Engineer: The target is a eukaryotic glutaredoxin domain-containing protein: MASGSQGINISEMIDNLINNNKVMVFSKSYCPYCLNAKDLLDELNIPFRTIELDQDPLGYLIQDTLSKMTGQWTVPNIFINGRSIGGCDDLNILHTKGQLEEILAE

The starting minibinder is: QFEFPEARDPEAEARLSRMASYLYRREKAGLKISEEHLRELVDLARRAQPEFADFAERKYRRNVDARR

Co-folded model of the target and the binder:
């Protein structure tokens, strides 16, 4: 739960990011899977928001909170329409099955 | 996928992070990459994240300006 005026509620920050962006990618700038996921989204002309956890001073806390929320510690950690998609492999599977466009359209 | 490694040398990791972002942005802008910048990225990665070094070489090599 958020503390007083000095505290940042990491869960609330994450919720705002995933709910205000159709596609939200929690990423690390030198992670191959993260770059592959972003390349796929770019190839498909799908807009996305990203935060590079390796460049964010709260990155470790964000990653820890995402793990508690989703069960996934790893990056990329991807959300579409507020729904946890998983990582790069999960995104690729949705694309291969033709399901990615359906999830985006809801 | 990758676990987020603990930084043993924060300055080296920051340099790796900045160079990785730089080359990513150049590629997305359709710009060529210099041999010097790719070598610097790979060298930084070998010290901090060896698996990324091999990946970066494969990813960016095709975009290197052959005259540089």
């Amino acid at each position: 739960m958020a503390s007083g005026s000095q505290g940042i509620n990491i869960s609330e920050m994450i919720d705002n990011l995933i709910n205000n962006n159709k596609v939200m990618v929690f990423s690390k700038s030198y992670c191959p899977y993260c770059l592959n996921a972003k390349d796929l989204l770019d190839e498909l002309n799908i807009p996305f928001r990203t935060i590079e956890l390796d460049q964010d001073p709260l990155g470790y806390l964000i990653q820890d909170t995402l793990s508690k929320m989703t069960g996934q510690w790893t990056v990329p950690n991807i959300f579409i329409n507020g729904r946890s998609i998983g990582g790069c492999d999960d995104l690729n599977i949705l694309h291969t099955k033709g399901q990615l466009e359906e999830i985006l359209a809801e | 996928q990758f676990e987020f490694p603990e930084a043993r040398d924060p300055e080296a990791e920051a340099r790796l992070s900045r160079m990785a972002s730089y080359l990513y942005r150049r590629e997305k802008a359709g710009l060529k990459i210099s041999e010097e910048h790719l070598r610097e990225l790979v060298d930084l990665a070998r010290r901090a994240q060896p698996e990324f070094a091999d990946f970066a070489e494969r990813k960016y090599r095709r975009n290197v300006d052959a005259r540089r």

Analyst: All structures and outcomes here are computed predictions, not measurements.

Engineer: Binder Tyr24 lies against target Leu35 and Lys38 and hydrogen-bonds to Asp42, while binder Gln49 touches target Tyr30. Does Tyr24→Asp/Gln49→Ala hold on more tightly?

Analyst: Seemingly not; its predicted grip loosens greatly, and no reliable pose emerges. Aspartate probably forfeits the ring's packing and brings negative charge near target Asp39 and Asp42.

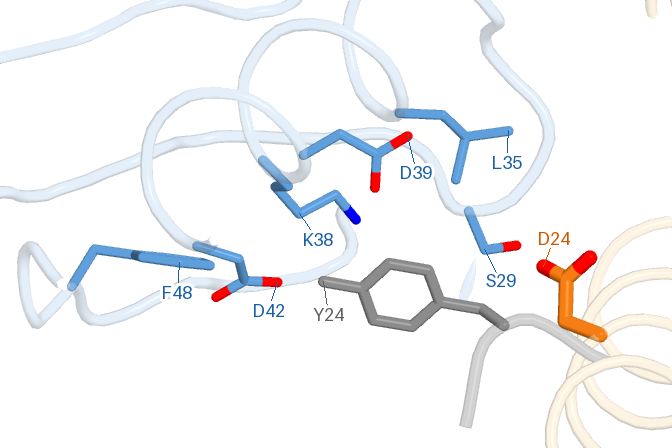
Tyr24→Asp near target Leu35, Lys38 and Asp42, with the old side chain gray, the new one orange and target residues blue. Only one of the repeated predictions is pictured each time, with dashes for its possible hydrogen bonds; the text follows the consensus of the predictions, so the two can differ.

Engineer: Binder Phe4 touches target Lys28, and binder Phe52 and Phe55 together cover target Tyr30, Pro32, Leu35 and Asn36. Does Phe4→Met/Phe52→Leu/Phe55→His compromise recognition?

Analyst: Yes, predicted recognition suffers. Met4 adds target Tyr30 and Val75, but Leu52 and His55 trade target Leu35 for Tyr33. That nonpolar patch may prefer two phenyl rings.

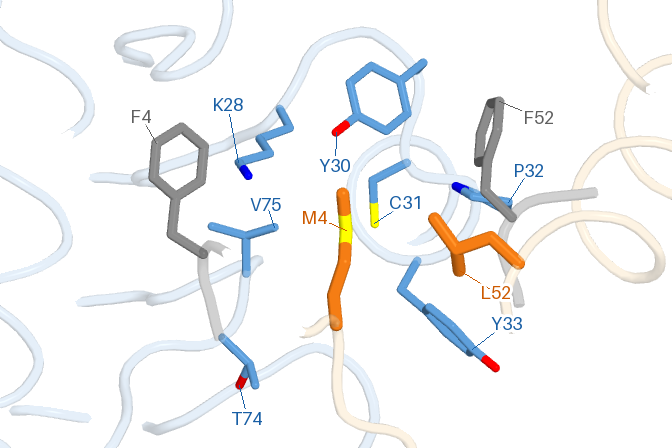
Phe4→Met and Phe52→Leu near target Lys28, Tyr30 and Pro32, with the old binder overlaid on the new pose.

Engineer: Binder Gln1 touches target Thr74, and binder Ser17 hydrogen-bonds to target Ser29, Asp54 and Gln55. Gln1→Asn/Ser17→Gly would impair recognition. True?

Analyst: True, and severely in the prediction, which finds no dependable placement. Glycine lacks serine's hydroxyl and may loosen the first helix, making it the likelier cause.

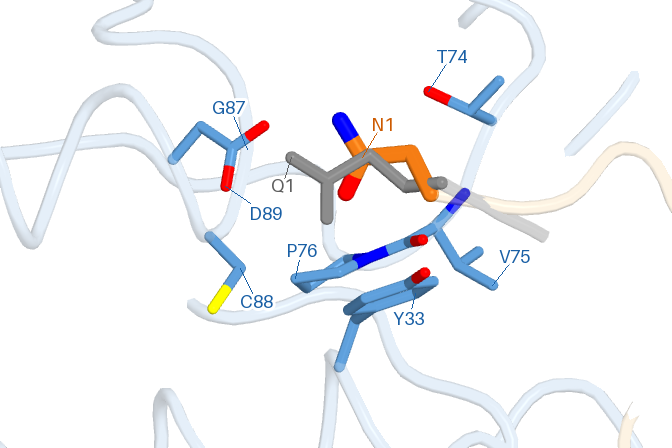
Gln1→Asn near target Tyr33, Thr74 and Val75.

Engineer: Binder Leu16 and Phe52 both rest on target Tyr30, with Phe52 also reaching Pro32 and Leu35. Does Leu16→Lys/Phe52→Tyr grip harder?

Analyst: Seemingly not; predicted binding falls sharply, leaving the pose uncertain. A charge and a hydroxyl may be costly to bury in this nonpolar cluster.

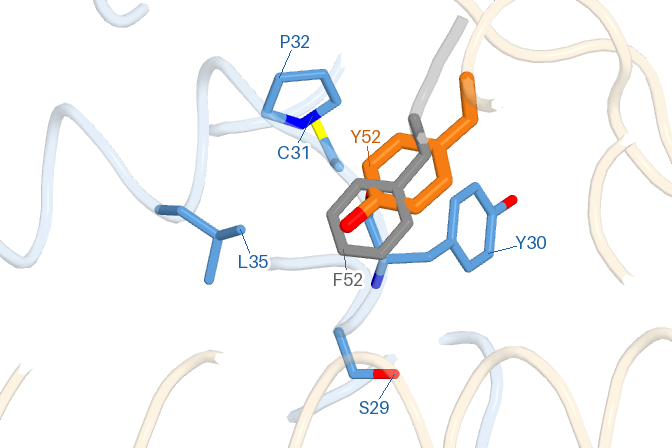
Phe52→Tyr near target Tyr30, Pro32 and Leu35.

Engineer: Does Gln1→Ile/Phe4→Tyr, at the binder residues touching target Thr74 and Lys28, compromise recognition?

Analyst: No, predicted recognition is about unchanged, and the starting design remains the current lead. Neither new residue keeps a stable contact, and binder Phe2 leaves target Cys31 and Tyr33. The tail apparently contributes little in this arrangement.

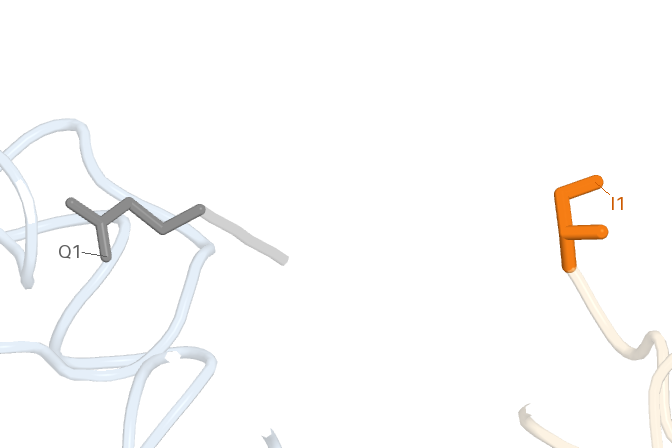
Gln1→Ile, with the old binder overlaid on the new pose and no target residue close enough to draw.

Engineer: Binder Phe55 covers target Pro32, Leu35 and Asn36, while binder Lys59 touches target Leu35 and forms a salt bridge with Asp39. Phe55→Asn/Lys59→Arg would impair recognition. True?

Analyst: True, the prediction is worse. Arg59 preserves lysine's contacts, but Asn55 reaches only target Pro32, and binder Phe52 loses target Leu35. Removing the ring probably leaves that patch poorly covered.

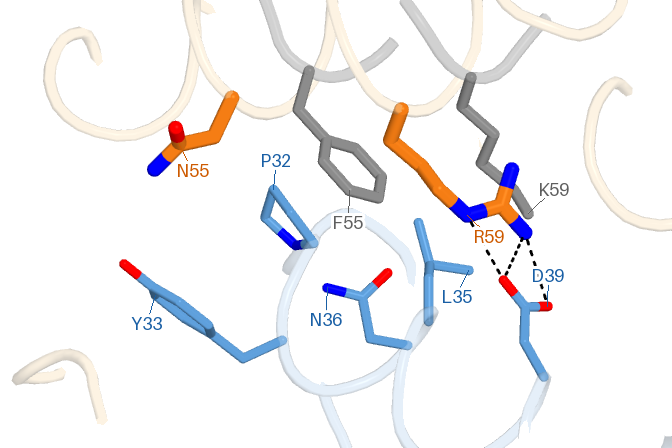
Phe55→Asn and Lys59→Arg near target Pro32, Leu35 and Asp39.

Engineer: Binder Glu3 leans on target Trp73, and binder Glu13 touches and hydrogen-bonds to target Tyr30. Does Glu3→Pro/Glu13→His hold on more tightly?

Analyst: Seemingly yes; predicted binding improves, making this the current lead. His13 keeps the hydrogen bond and Pro3 just grazes target Tyr60, so contacts don't explain the gain. Shedding two negative charges near an acidic target may help.

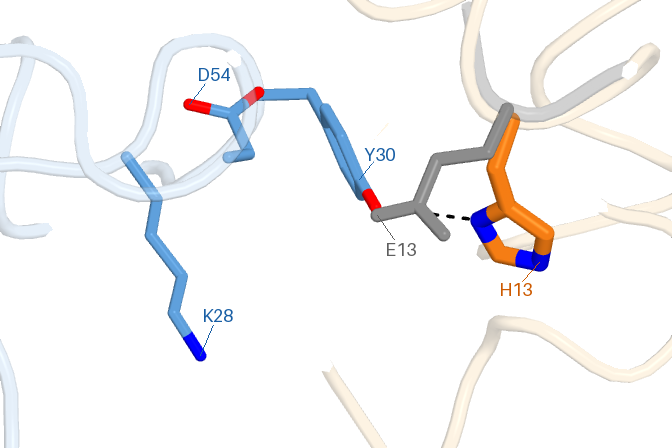
Glu13→His near target Lys28, Tyr30 and Asp54.

Engineer: Binder Ser21 hydrogen-bonds to target Gln55, and binder Lys28 pairs with target Asp42. Does Ser21→Asn/Lys28→Leu compromise recognition?

Analyst: Yes, predicted recognition declines. Both residues still touch their partners, but the hydrogen bond and salt bridge disappear, as do bonds from binder Ser17 and Tyr24. Mere contact seems a poor substitute for polar pairing here.

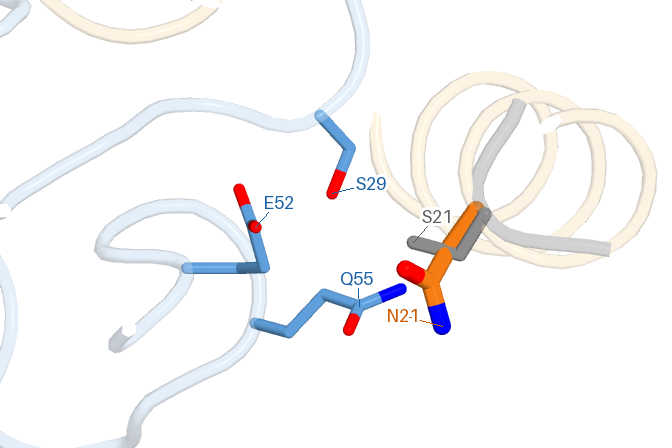
Ser21→Asn near target Ser29, Glu52 and Gln55.

Engineer: In the current lead, binder Gln1 and Ala56 have no lasting contacts, while Lys59 meets target Leu35 and Asp39. Gln1→Gly/Ala56→His/Lys59→Arg would impair recognition. True?

Analyst: Not true; predicted recognition improves, and this becomes the current lead. His56 settles against target Tyr30 and hydrogen-bonds to its backbone, plausibly outweighing a few contacts lost elsewhere. Arg59 keeps lysine's partners and Gly1 stays free, though no swap's share is isolated.

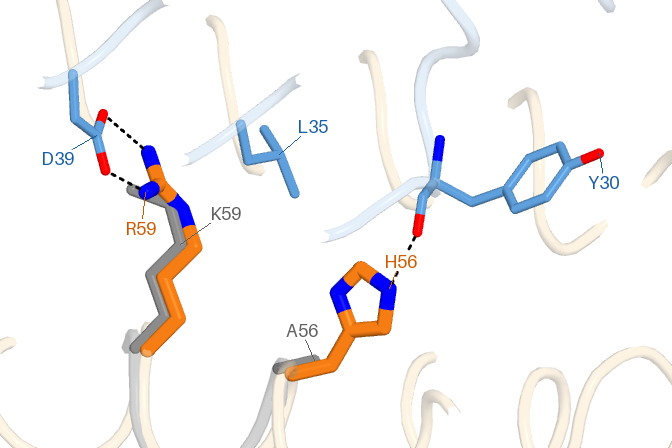
Lys59→Arg and Ala56→His near target Tyr30, Leu35 and Asp39.

Engineer: Binder Gly1 is free, Arg18 brushes target Gln55, and binder Phe52 sits on target Tyr30 and Pro32. Does Gly1→Met/Arg18→Gln/Phe52→Arg grip harder?

Analyst: Seemingly not; the predicted grip is far weaker, without a convincing pose. The main suspect is Arg52, which puts a charge where a phenyl ring covered nonpolar surface.

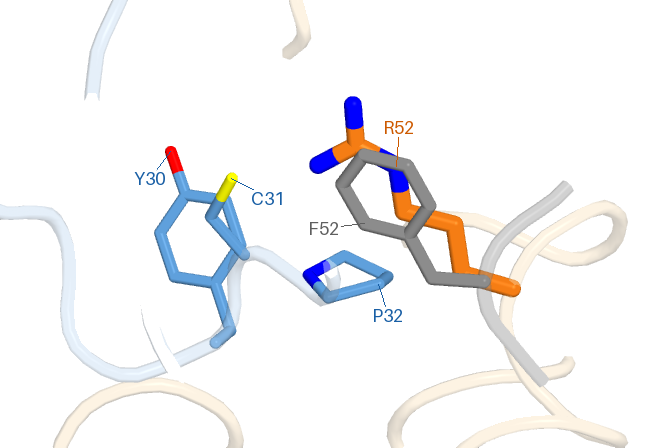
Phe52→Arg near target Tyr30, Cys31 and Pro32.

Engineer: Binder Phe4 now touches target Lys28 and Leu53, binder Glu6 has no regular partner, and binder Arg59 meets target Leu35 and Asp39. Does Phe4→Ala/Glu6→Lys/Arg59→Gln compromise recognition?

Analyst: Yes, heavily; the prediction cannot place it reliably. Alanine gives up the ring and glutamine cannot form a salt bridge, so either could be responsible.

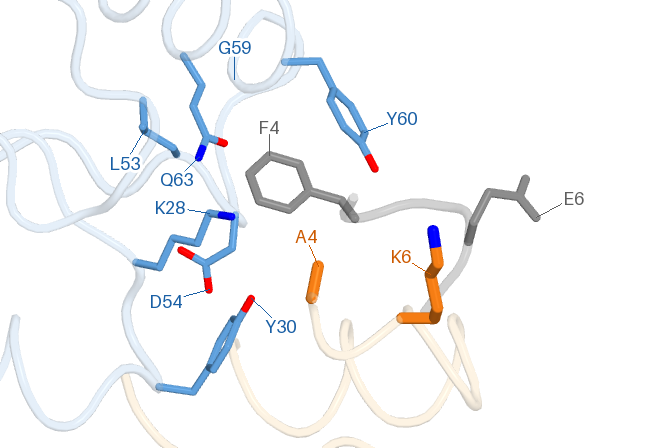
Phe4→Ala and Glu6→Lys near target Lys28, Leu53 and Tyr60, with the variant overlaid on the earlier pose.

Engineer: Phe4→Val/His56→Asn alters the binder residue on target Lys28 and Leu53 and the one bonded to target Tyr30. It would impair recognition. True?

Analyst: True, by a large predicted margin. Val4 loses contact, while Asn56 keeps the backbone hydrogen bond without the packing, and binder Arg59 leaves target Leu35. The bond alone apparently cannot make up for two missing rings.

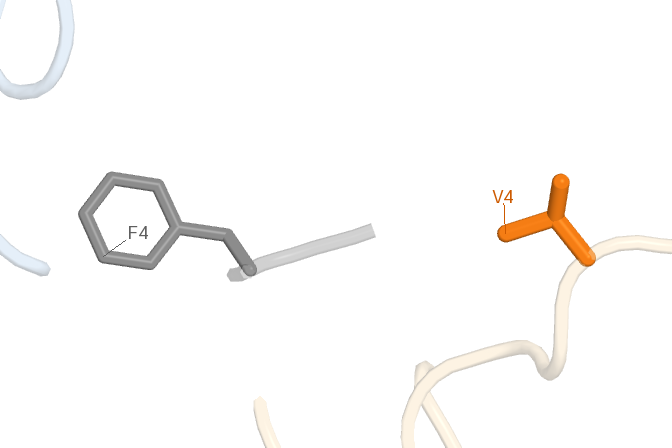
Phe4→Val, with the old binder overlaid on the new pose and no target residue close enough to draw.

Engineer: Binder Leu16, Ala20 and Phe52 surround target Tyr30, with Ala20 also against target Ser29. Does Leu16→Tyr/Ala20→Arg/Phe52→Trp hold on more tightly?

Analyst: Seemingly not; predicted binding drops steeply, and no trustworthy pose remains. Three larger side chains probably overcrowd a snug site.

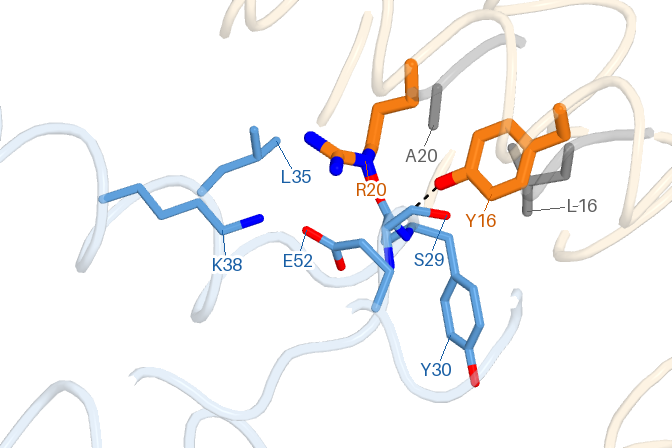
Ala20→Arg and Leu16→Tyr near target Ser29, Tyr30 and Leu35.

Engineer: Does Phe4→Glu/Leu16→Gly, replacing the binder's contacts with target Lys28 and Leu53 and with Tyr30, compromise recognition?

Analyst: Yes, predicted recognition is much poorer, although Glu4 forms a salt bridge with target Lys28. Gly16 hardly reaches target Tyr30, and binder His13 and Ser17 lose hydrogen bonds. An exposed charge pair seems unable to repay those losses.

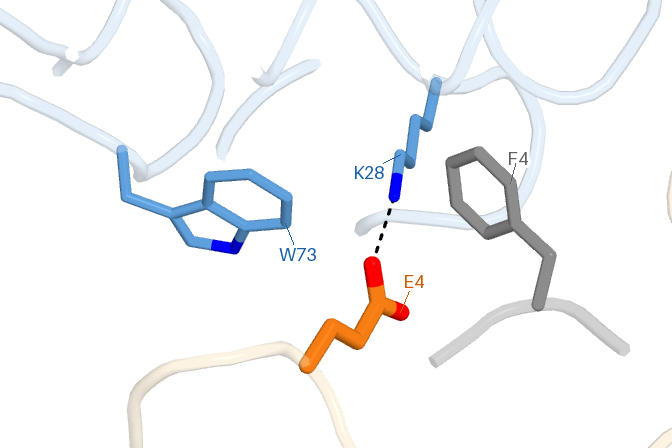
Phe4→Glu near target Lys28 and Trp73, with the old binder overlaid on the new pose.

Engineer: Binder Tyr24 lies on target Leu35 and Lys38, and binder Arg59 meets target Leu35 and Asp39. Tyr24→Glu/Arg59→Gln would impair recognition. True?

Analyst: True; the predicted loss is large and the placement unresolved. Adding an acid and removing a base likely clashes with the negative charge of target Asp39 and Asp42.

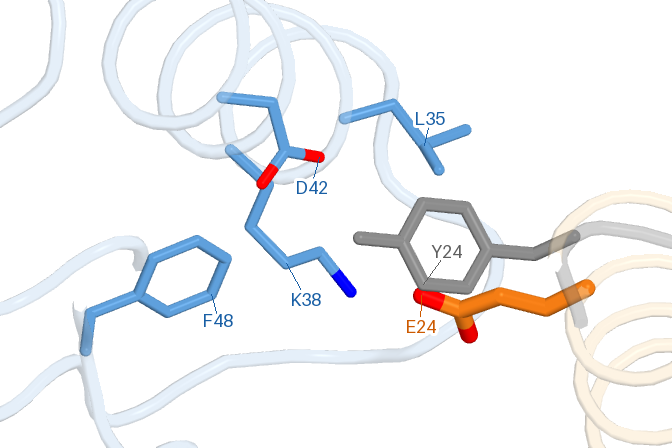
Tyr24→Glu near target Leu35, Lys38 and Asp42, with the variant overlaid on the earlier pose.

Engineer: Neither binder Gly1 nor Phe2 holds a consistent contact in the current lead. Does Gly1→Pro/Phe2→Tyr grip harder?

Analyst: Seemingly yes; predicted binding improves, and it takes over as the current lead. Tyr2 touches target Asp54 and hydrogen-bonds to target Tyr30, which binder His13 stops doing. Binder Pro3 now rests on target Asp54, Asp56 and Pro57. The new hydroxyl may anchor the tail, while Pro1, still free, may stiffen it.

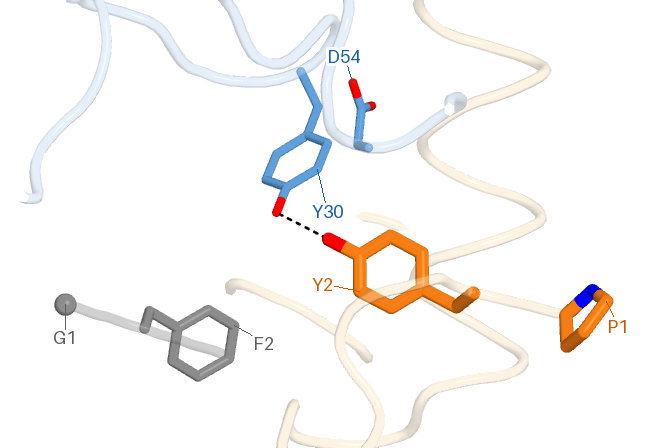
Phe2→Tyr and Gly1→Pro near target Tyr30 and Asp54, with the old binder overlaid on the new pose.

Engineer: With binder Pro3 so placed, and Tyr24 on target Leu35 and Lys38, does Pro3→Ala/Tyr24→Asn compromise recognition?

Analyst: Yes, markedly in the prediction, and the pose shifts. Ala3 only skims target Trp73, Asn24 bonds to target Ser29's backbone, and binder Tyr2 loses target Tyr30 and Asp54. A looser tail and the missing aromatic ring could both contribute.

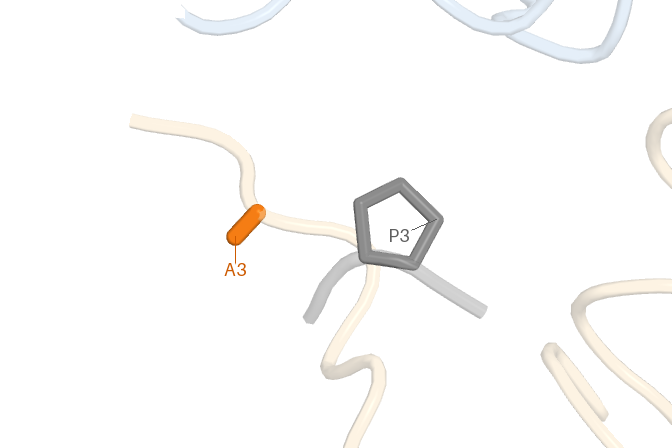
Pro3→Ala, with the old binder overlaid on the new pose and no target residue close enough to draw.

Engineer: Binder Ser17 bonds to target Ser29, Asp54 and Gln55, binder Ser21 grazes target Ser29 and Gln55, and binder Arg62 pairs with target Asp39. Ser17→Pro/Ser21→Glu/Arg62→His would impair recognition. True?

Analyst: True; predicted recognition is far worse, with no credible pose. Proline removes the hydroxyl and may kink the helix, Glu21 could repel target Glu52, and histidine is a weak partner for aspartate.

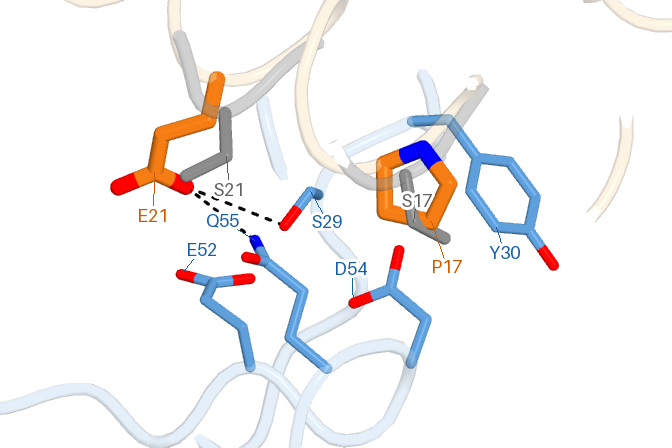
Ser17→Pro and Ser21→Glu near target Ser29, Glu52, Asp54 and Gln55.

Engineer: Which design comes out best?

Analyst: The one carrying Gln1→Pro/Phe2→Tyr/Glu3→Pro/Glu13→His/Ala56→His/Lys59→Arg, predicted to be far better than the start, with a confidently modelled interface: PYPFPEARDPEAHARLSRMASYLYRREKAGLKISEEHLRELVDLARRAQPEFADFHERRYRRNVDARR

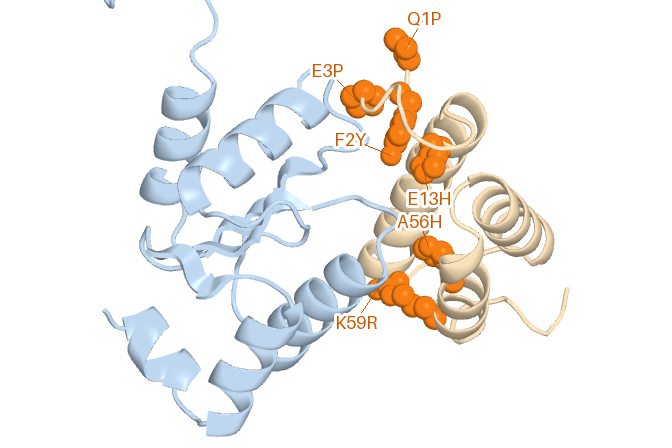
The whole final complex, with the target pale blue, the binder pale orange and side chains that differ from the start as orange spheres.

Engineer: What does this target want from a binder?

Analyst: The predictions favor enclosing target Tyr30 with nonpolar Leu16 and Phe52, small Ala20, and the hydrogen-bonding rings of Tyr2 and His56. They favor aromatic Tyr24 and Phe55 over target Leu35, and a small hydroxyl at binder position 17 for the target's loops. Positive side chains at binder positions 28, 59 and 62 complement target Asp42 and Asp39. In the tail, Pro3 rests by target Pro57, and Phe4 reaches target Lys28, Leu53, Gly59, Tyr60 and Gln63.

They disfavor acids at binder position 24, charge or extra bulk around target Tyr30, glycine or proline in the first helix's contact face, and shrinking the interface rings. Since swaps always come in groups, each single-position preference remains an inference.